# Mutating a minibinder against FlaF

The target was the flagellar biosynthesis regulatory protein FlaF, from Pseudomonadota.

Target sequence: MTTTASKMIETYASAQSEGESLRDTEARALLNCAARMEKVQKESGNMQGYIDAIRHNQQLWTIFQVSLGEADNKLPKELKVTLLNLSRFVDKVSLRAQTEYNPGLLSSLIDINRHIAAGLSVKPKAEAAMTAMHEHYQAVATSA

Starting minibinder: QSPPLPGETPAERRLRDQALRALYRAMRREGISLEEAYEILKSQYRGLFPSLEDFEAFFRRIQ

Here is the predicted structure of the unmutated complex.
């Protein structure tokens, strides 16, 4: 039937979708950590949730630190240095917040996560235009 | 939106700008002044912040 052509189209679309999905995955992980920290910031007396939220955020930033240090990471040096400085700040504040119950310290962590997630995200206007072009290419490919 | 550095993609520029804003805000929460933050960061970003006035203007637009 049209298995080979369909497979090639699905593979190409999947590879581009996976690239965008990975950045969206990173942004969503950052926002999820921010939301968990914001929730426990408002729940007085939930010490376990407070510690868990901070540790989950630290784990995420550790993954980023490892990725930034990899030899094949092609991000600009200035961006890498800035992100590494942020990760050190996250470590410092996270340690302090874990040794001293102080929900106010979470505000810095939440703010960092939200800014980085915004920088990773595609703007809605650009995304809508790319979606329309993607649908056009798929329609052309399937009508033949 | 700041000017791009040589060879920088639009996506990299957006992430860089947001990372800088997050870093600056974190420094200010630690009590580091605008002038002190500029002295710490200026050599890393000479193409973006040739002066303290340019540095301040970058962060003023968001506040």
């Amino acid at each position: 039937m049209t298995t080979t052509a369909s497979k090639m189209i699905e593979t190409y679309a999947s590879a581009q979708s996976e690239g965008e999905s990975l950045r969206d995955t990173e942004a969503r992980a950052l926002l999820n950590c921010a939301a968990r920290m914001e929730k426990v910031q408002k729940e007085s007396g939930n010490m376990q949730g407070y510690i868990d939220a901070i540790r989950h955020n630290q784990q995420l930033w550790t993954i980023f630190q490892v990725s930034l240090g990899e030899a094949d990471n092609k991000l600009p040096k200035e961006l890498k240095v800035t992100l590494l400085n942020l990760s050190r700040f996250v470590d410092k504040v996270s340690l302090r917040a874990q040794t001293e119950y102080n929900p106010g310290l979470l505000s810095s962590l939440i703010d960092i996560n939200r800014h980085i997630a915004a920088g990773l995200s595609v703007k809605p206007k650009a995304e809508a235009a790319m979606t329309a072009m993607h649908e056009h290419y798929q329609a052309v490919a399937t009508s033949a | 939106q700041s000017p791009p550095l040589p060879g920088e993609t639009p996506a990299e520029r957006r992430l860089r700008d947001q990372a800088l804003r997050a870093l600056y805000r974190a420094m200010r929460r630690e009590g580091i002044s605008l002038e002190e933050a500029y002295e710490i960061l200026k050599s890393q970003y000479r193409g973006l912040f040739p002066s303290l006035e340019d540095f301040e203007a970058f962060f003023r637009r968001i506040q």

None of these binders was made or assayed; all structures and outcomes are computed predictions.

## 1. F58->Y

F58, in the binder's third helix, had no lasting contact with the target. What F58->Y produced was tighter predicted binding than the starting design, so this mutant became the reference, the best design so far and the base for further mutation. The tyrosine also stayed clear of FlaF, and binder R25 lost some packing against target D111. The contacts did not explain the gain.

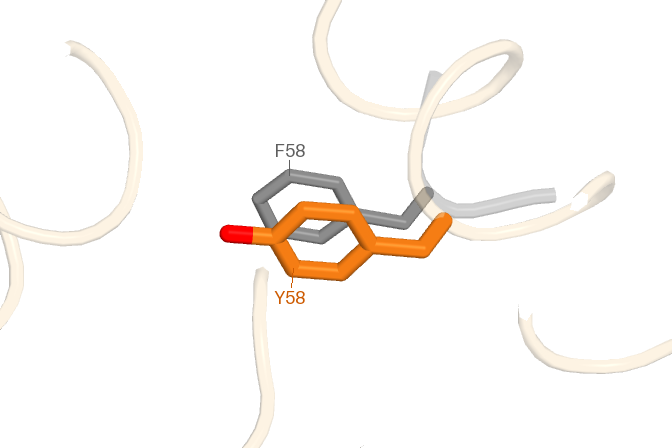
F58->Y, with the old side chain gray and the new one orange; target residues, blue in close-ups, are too distant to appear. The close-ups each come from a single predicted structure, whose polar contacts are dashed; some don't hold up in repeat predictions, and the text doesn't count them.

## 2. A11->T, A26->K and E30->W

In the binder's first helix, A11 grazed target G119, A26 and E30 lay against target F89, and E30 formed a salt bridge with target R96. The mutant's predicted affinity was far lower than the reference's, and it was dropped. It could not be placed reliably on FlaF. A lysine crowded against an aromatic ring, or the loss of the salt bridge, may have been responsible, but no mutation was isolated.

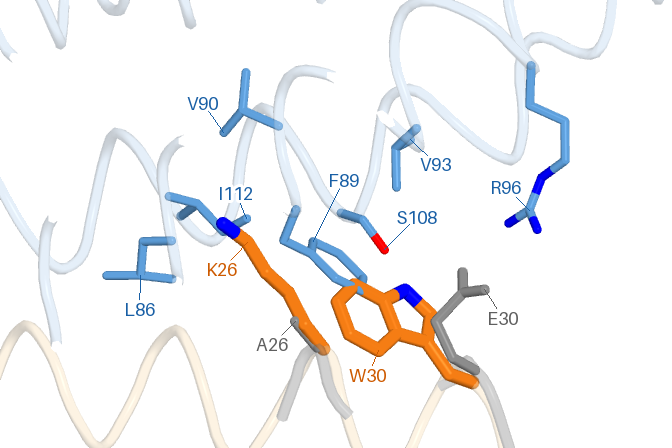
E30->W and A26->K, laid onto the earlier design's pose near target F89, R96 and I112.

## 3. R21->L and A57->E

Binder R21, in the first helix, rested on target H115, while A57, in the third, had no stable partner on FlaF. The predictions suggested better binding, and both mutations entered the reference. L21 kept the histidine contact, E57 stayed off the interface, and binder Y45 gained a hydrogen bond to the backbone of target L79. Leucine may suit the histidine ring better than a flexible, charged arginine, although E57 could also have contributed.

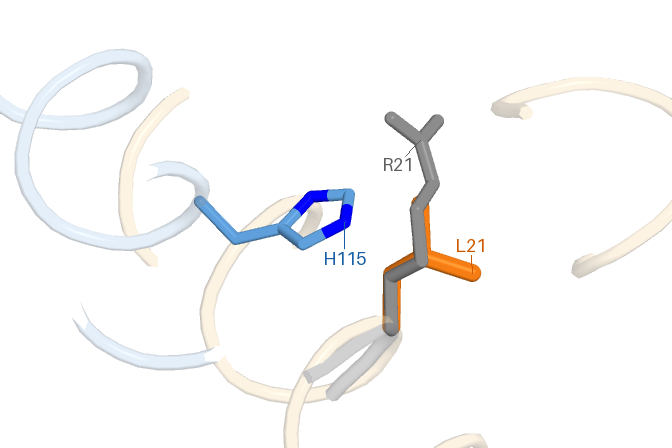
R21->L beside target H115.

## 4. E12->D and R29->K

Near opposite ends of the binder's first helix, E12 touched target P76, and R29 lay against target S108 and D111, forming a salt bridge with the latter. With both mutations swapped in, predicted binding ended up about level with the reference, which was retained. D12 kept the proline contact and paired with target R23, which also hydrogen-bonded to the backbone of binder A11. K29 lost the salt bridge and only brushed its neighbours. A gain and a loss may have cancelled.

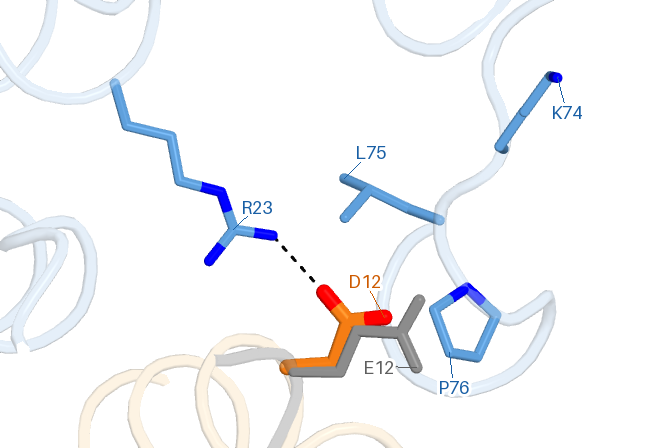
E12->D near target R23 and P76.

## 5. L15->E

L15, in the binder's first helix, nestled against target L79, G119 and L120. The L15->E mutant was predicted to be a far weaker binder than the reference and was discarded. Glutamate touched the same residues and even formed a salt bridge with target R23, while binder Y45 lost its hydrogen bond to target L79. Stripping water from a carboxylate to place it among leucines probably cost more than the ion pair returned.

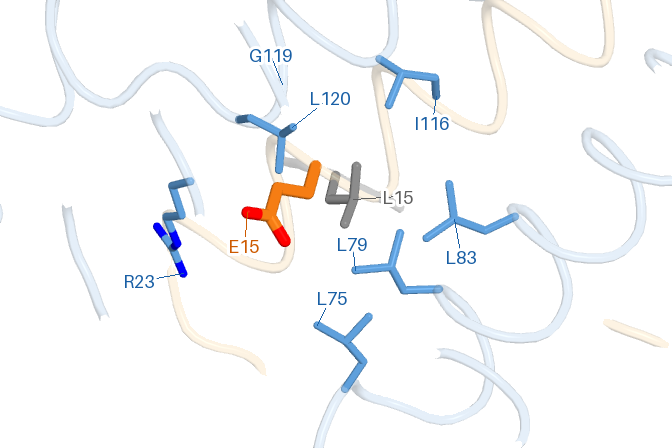
L15->E among target R23, L79, G119 and L120.

## 6. L23->R and Q44->A

Binder L23, in the first helix, contacted target N85 and L86. Binder Q44, in the second, touched target V81 and hydrogen-bonded to the backbone of target E78. With these mutations, recognition of FlaF was predicted to deteriorate sharply, so neither was kept. The new arginine retained the leucine's neighbours, whereas A44 only skimmed target E78. A charge beside target L86 was a plausible cause, though it could not be separated from the loss of the glutamine.

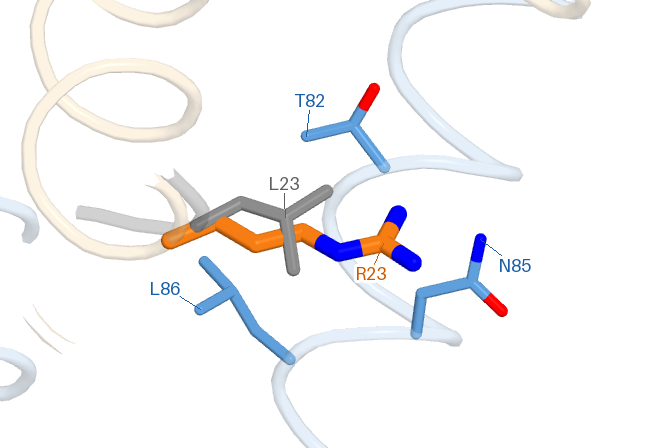
L23->R beside target T82, N85 and L86.

## 7. R14->H

R14, in the binder's first helix, sat near another positive charge, target K123. The mutation produced essentially unaltered predicted binding, and the reference stood. Histidine hydrogen-bonded to the backbone of target A118 and touched target G119. Both these contacts and the earlier repulsion may have been too weak to matter.

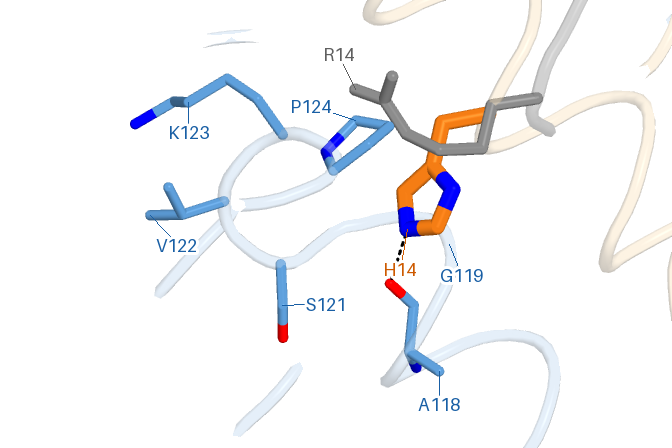
R14->H near target A118, G119 and K123.

## 8. A26->I

Binder A26 presented its methyl group to target F89. The A26->I mutant's computed affinity seemed about the same as the reference's, and alanine stayed. Isoleucine reached target I112 as well as F89, but binder A22 lost its own contact with I112, and binder R29 lost packing. The site apparently had room for a larger nonpolar group, which traded some contacts for others.

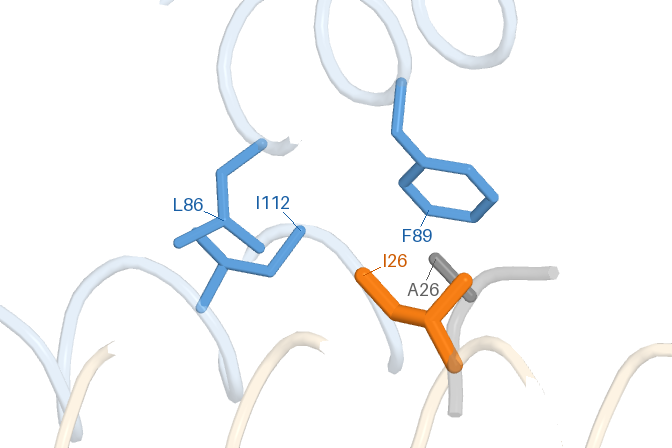
A26->I with target L86, F89 and I112.

## 9. R29->E, E30->P and Q44->H

Binder R29 paired with target D111, binder E30 touched target F89 and paired with K92 and R96, and binder Q44 engaged target E78 and V81. Modelling suggested poorer binding, and the mutant was set aside. E29 only grazed target S108, P30 held no contact, and H44 kept just V81. The lost salt bridges were a likely cost, and proline, which lacks a backbone amide hydrogen, may also have disturbed the helix.

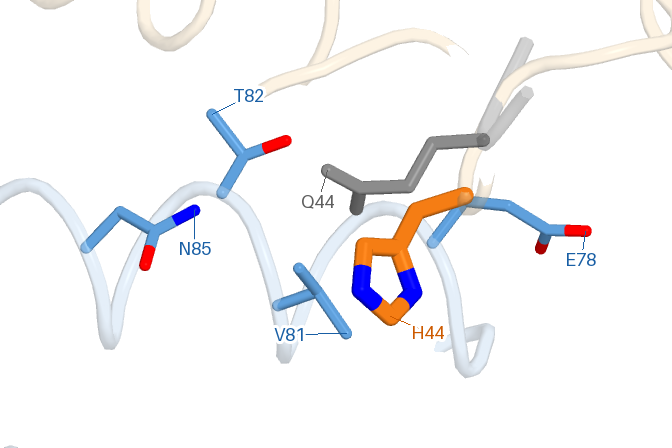
Q44->H near target E78, V81 and T82.

## 10. E12->Q

Binder E12 leaned on target P76. With glutamine swapped in, the binder was expected to bind much like the reference, which stayed in place. Q12 kept the proline contact, suggesting that this contact did not need a negative charge.

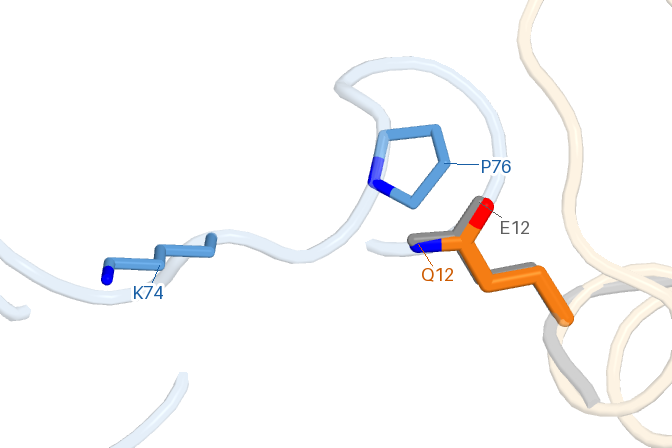
E12->Q beside target K74 and P76.

## 11. E12->D, Q44->D and G47->M

Binder E12 touched target P76, binder Q44 met target E78 and V81, and G47, in a binder loop, had no persistent target contact. This mutant was predicted to be a stronger binder than the reference, and all three mutations were carried forward.

D12 again formed a salt bridge with target R23, accompanied by the backbone hydrogen bond from binder A11. D44 made only glancing contacts, and M47 no steady ones. The shorter acid at position 12 may have helped now that R29 was retained, unlike in mutant 4, but the credit could not be assigned to it alone.

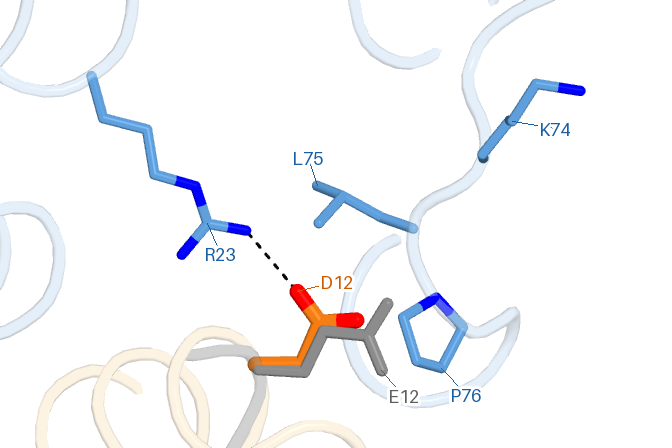
E12->D with target R23, L75 and P76.

## 12. R25->A and A26->L

In the binder's first helix, R25 formed a salt bridge with target D111 and lay along target H115, while A26 touched target F89. Recognition was predicted to deteriorate with these mutations, and both were dropped. A25 lost the arginine's contacts, and L26 reached target F89 and I112. Since isoleucine had been tolerated at position 26, losing R25 was the likelier cause.

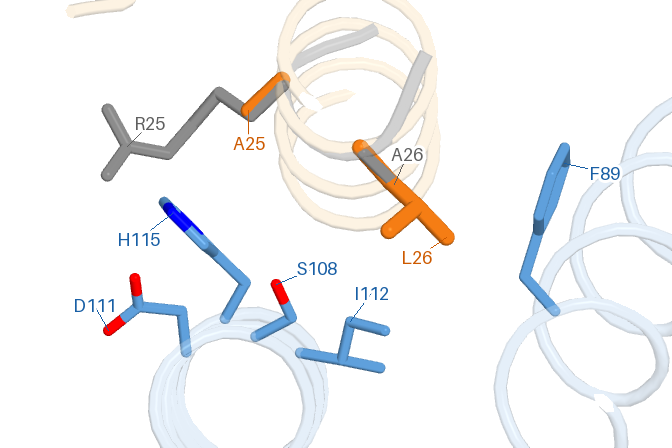
R25->A and A26->L near target F89, D111, I112 and H115.

## 13. L15->V and L21->H

Binder L15 sat against target L79, G119 and L120, and binder L21 against target H115. What this pair produced was weaker predicted binding, leaving the reference unchanged. V15 kept the same partners, but H21 scarcely reached the target histidine. The shorter valine may have filled its site less well, or the weakened contact at position 21 may have mattered.

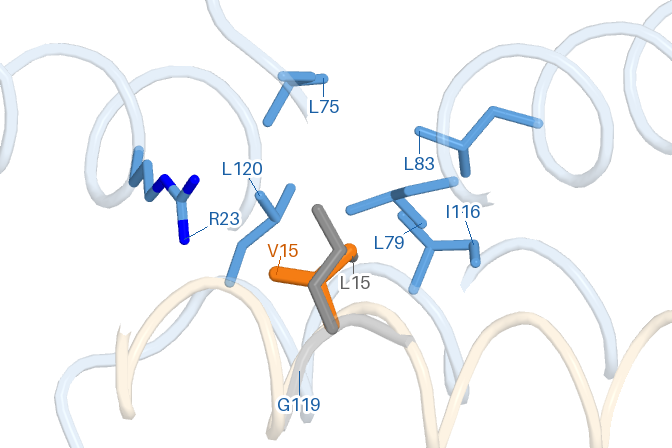
L15->V among target L79, G119 and L120.

## 14. A22->L and R29->V

A22, midway along the binder's first helix, fitted against target L86 and H115, and binder R29 hydrogen-bonded to target S108. The mutant's modelled affinity appeared far lower than the reference's, and it was rejected. L22 additionally touched target I116, but V29 lost contact, as did binder L21 with target H115 and binder Q18 with target A118 and G119. The bulkier leucine may have wedged the helix away, although the missing arginine could have shared the blame.

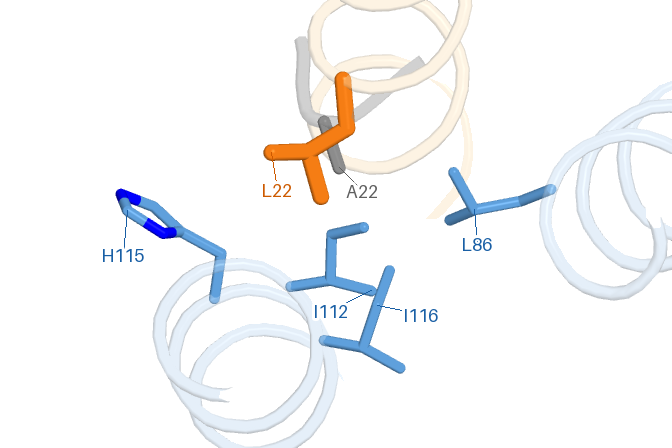
A22->L among target L86, I112, H115 and I116.

## 15. D12->E, L21->M and A26->M

Binder D12 engaged target R23 and P76, while binder L21 and A26 touched target H115 and F89, respectively. The calculations suggested roughly unchanged binding, and the reference was kept. The links from positions 11 and 12 to target R23 vanished, M21 maintained the histidine contact, and M26 spread across target F89, S108 and I112. Added nonpolar packing may have offset the lost polar bonds.

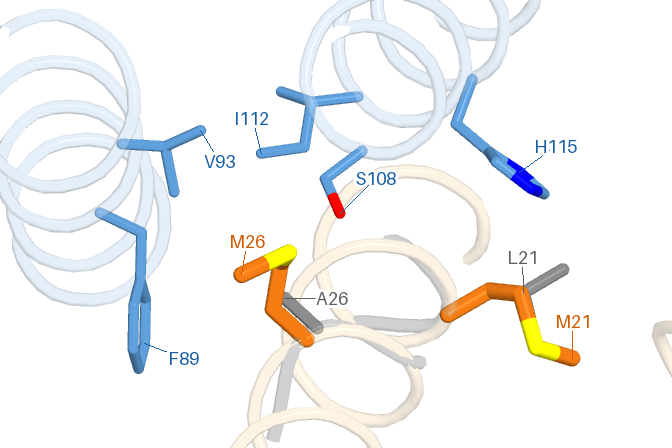
A26->M and L21->M with target F89, S108, I112 and H115.

## 16. A11->D

Binder A11 hydrogen-bonded to target R23 through its backbone. With aspartate swapped in, predicted binding ended up about the same, and the mutation was not adopted. The bond persisted, probably because it did not depend on the side chain, and the new acid formed no salt bridge with FlaF.

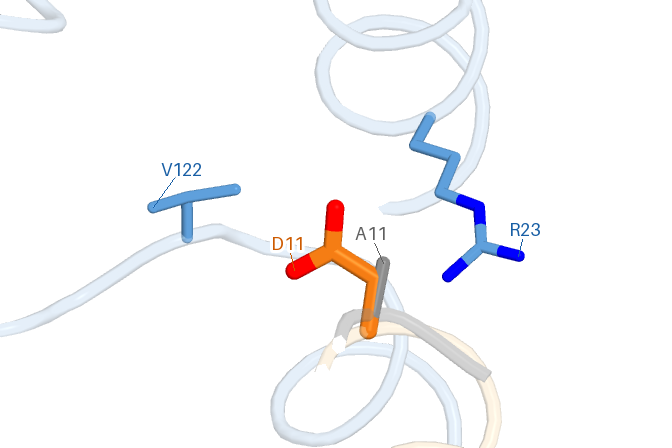
A11->D near target R23 and V122.

## What the predictions favored

The best design was mutant 11, which carried E12->D, R21->L, Q44->D, G47->M, A57->E and F58->Y. It was predicted to bind far better than the starting design, with a confidently modelled interface.

Final sequence: QSPPLPGETPADRRLRDQALLALYRAMRREGISLEEAYEILKSDYRMLFPSLEDFEEYFRRIQ

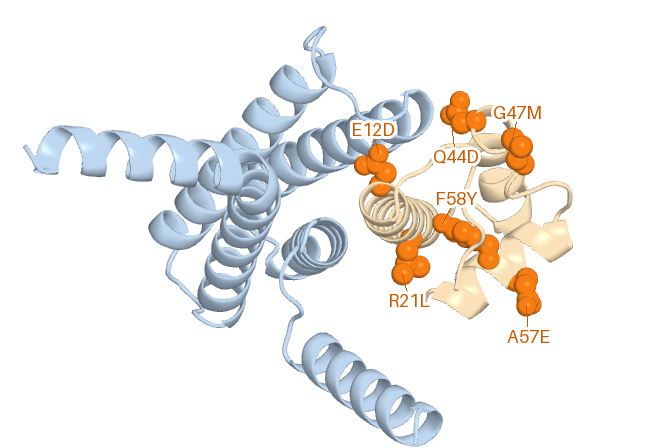
The final complex, with FlaF pale blue, the binder pale orange and side chains that differ from the start as orange spheres.

The binder's first helix carried most of the interface. The predictions favored leucine at 15 against target L79 and L120, leucine at 21 against target H115, and a small alanine at 22 and leucine at 23 against target L86. Alanine sufficed at 26, beside target F89, although isoleucine and methionine were tolerated. Binder Q18 and Y45 also made contacts but were never varied.

Around this nonpolar centre, the favored design matched polar partners: binder D12 with target R23, binder R25 and R29 with target D111 and S108, and binder E30 with target K92.

The clearest thing to avoid was an acid at 15. On the less certain evidence of combined mutations, the predictions also disfavored bulk at 22, positive charge at 23 or 26, valine at 15 with histidine at 21, and removing or reversing the charges at 25, 29 and 30.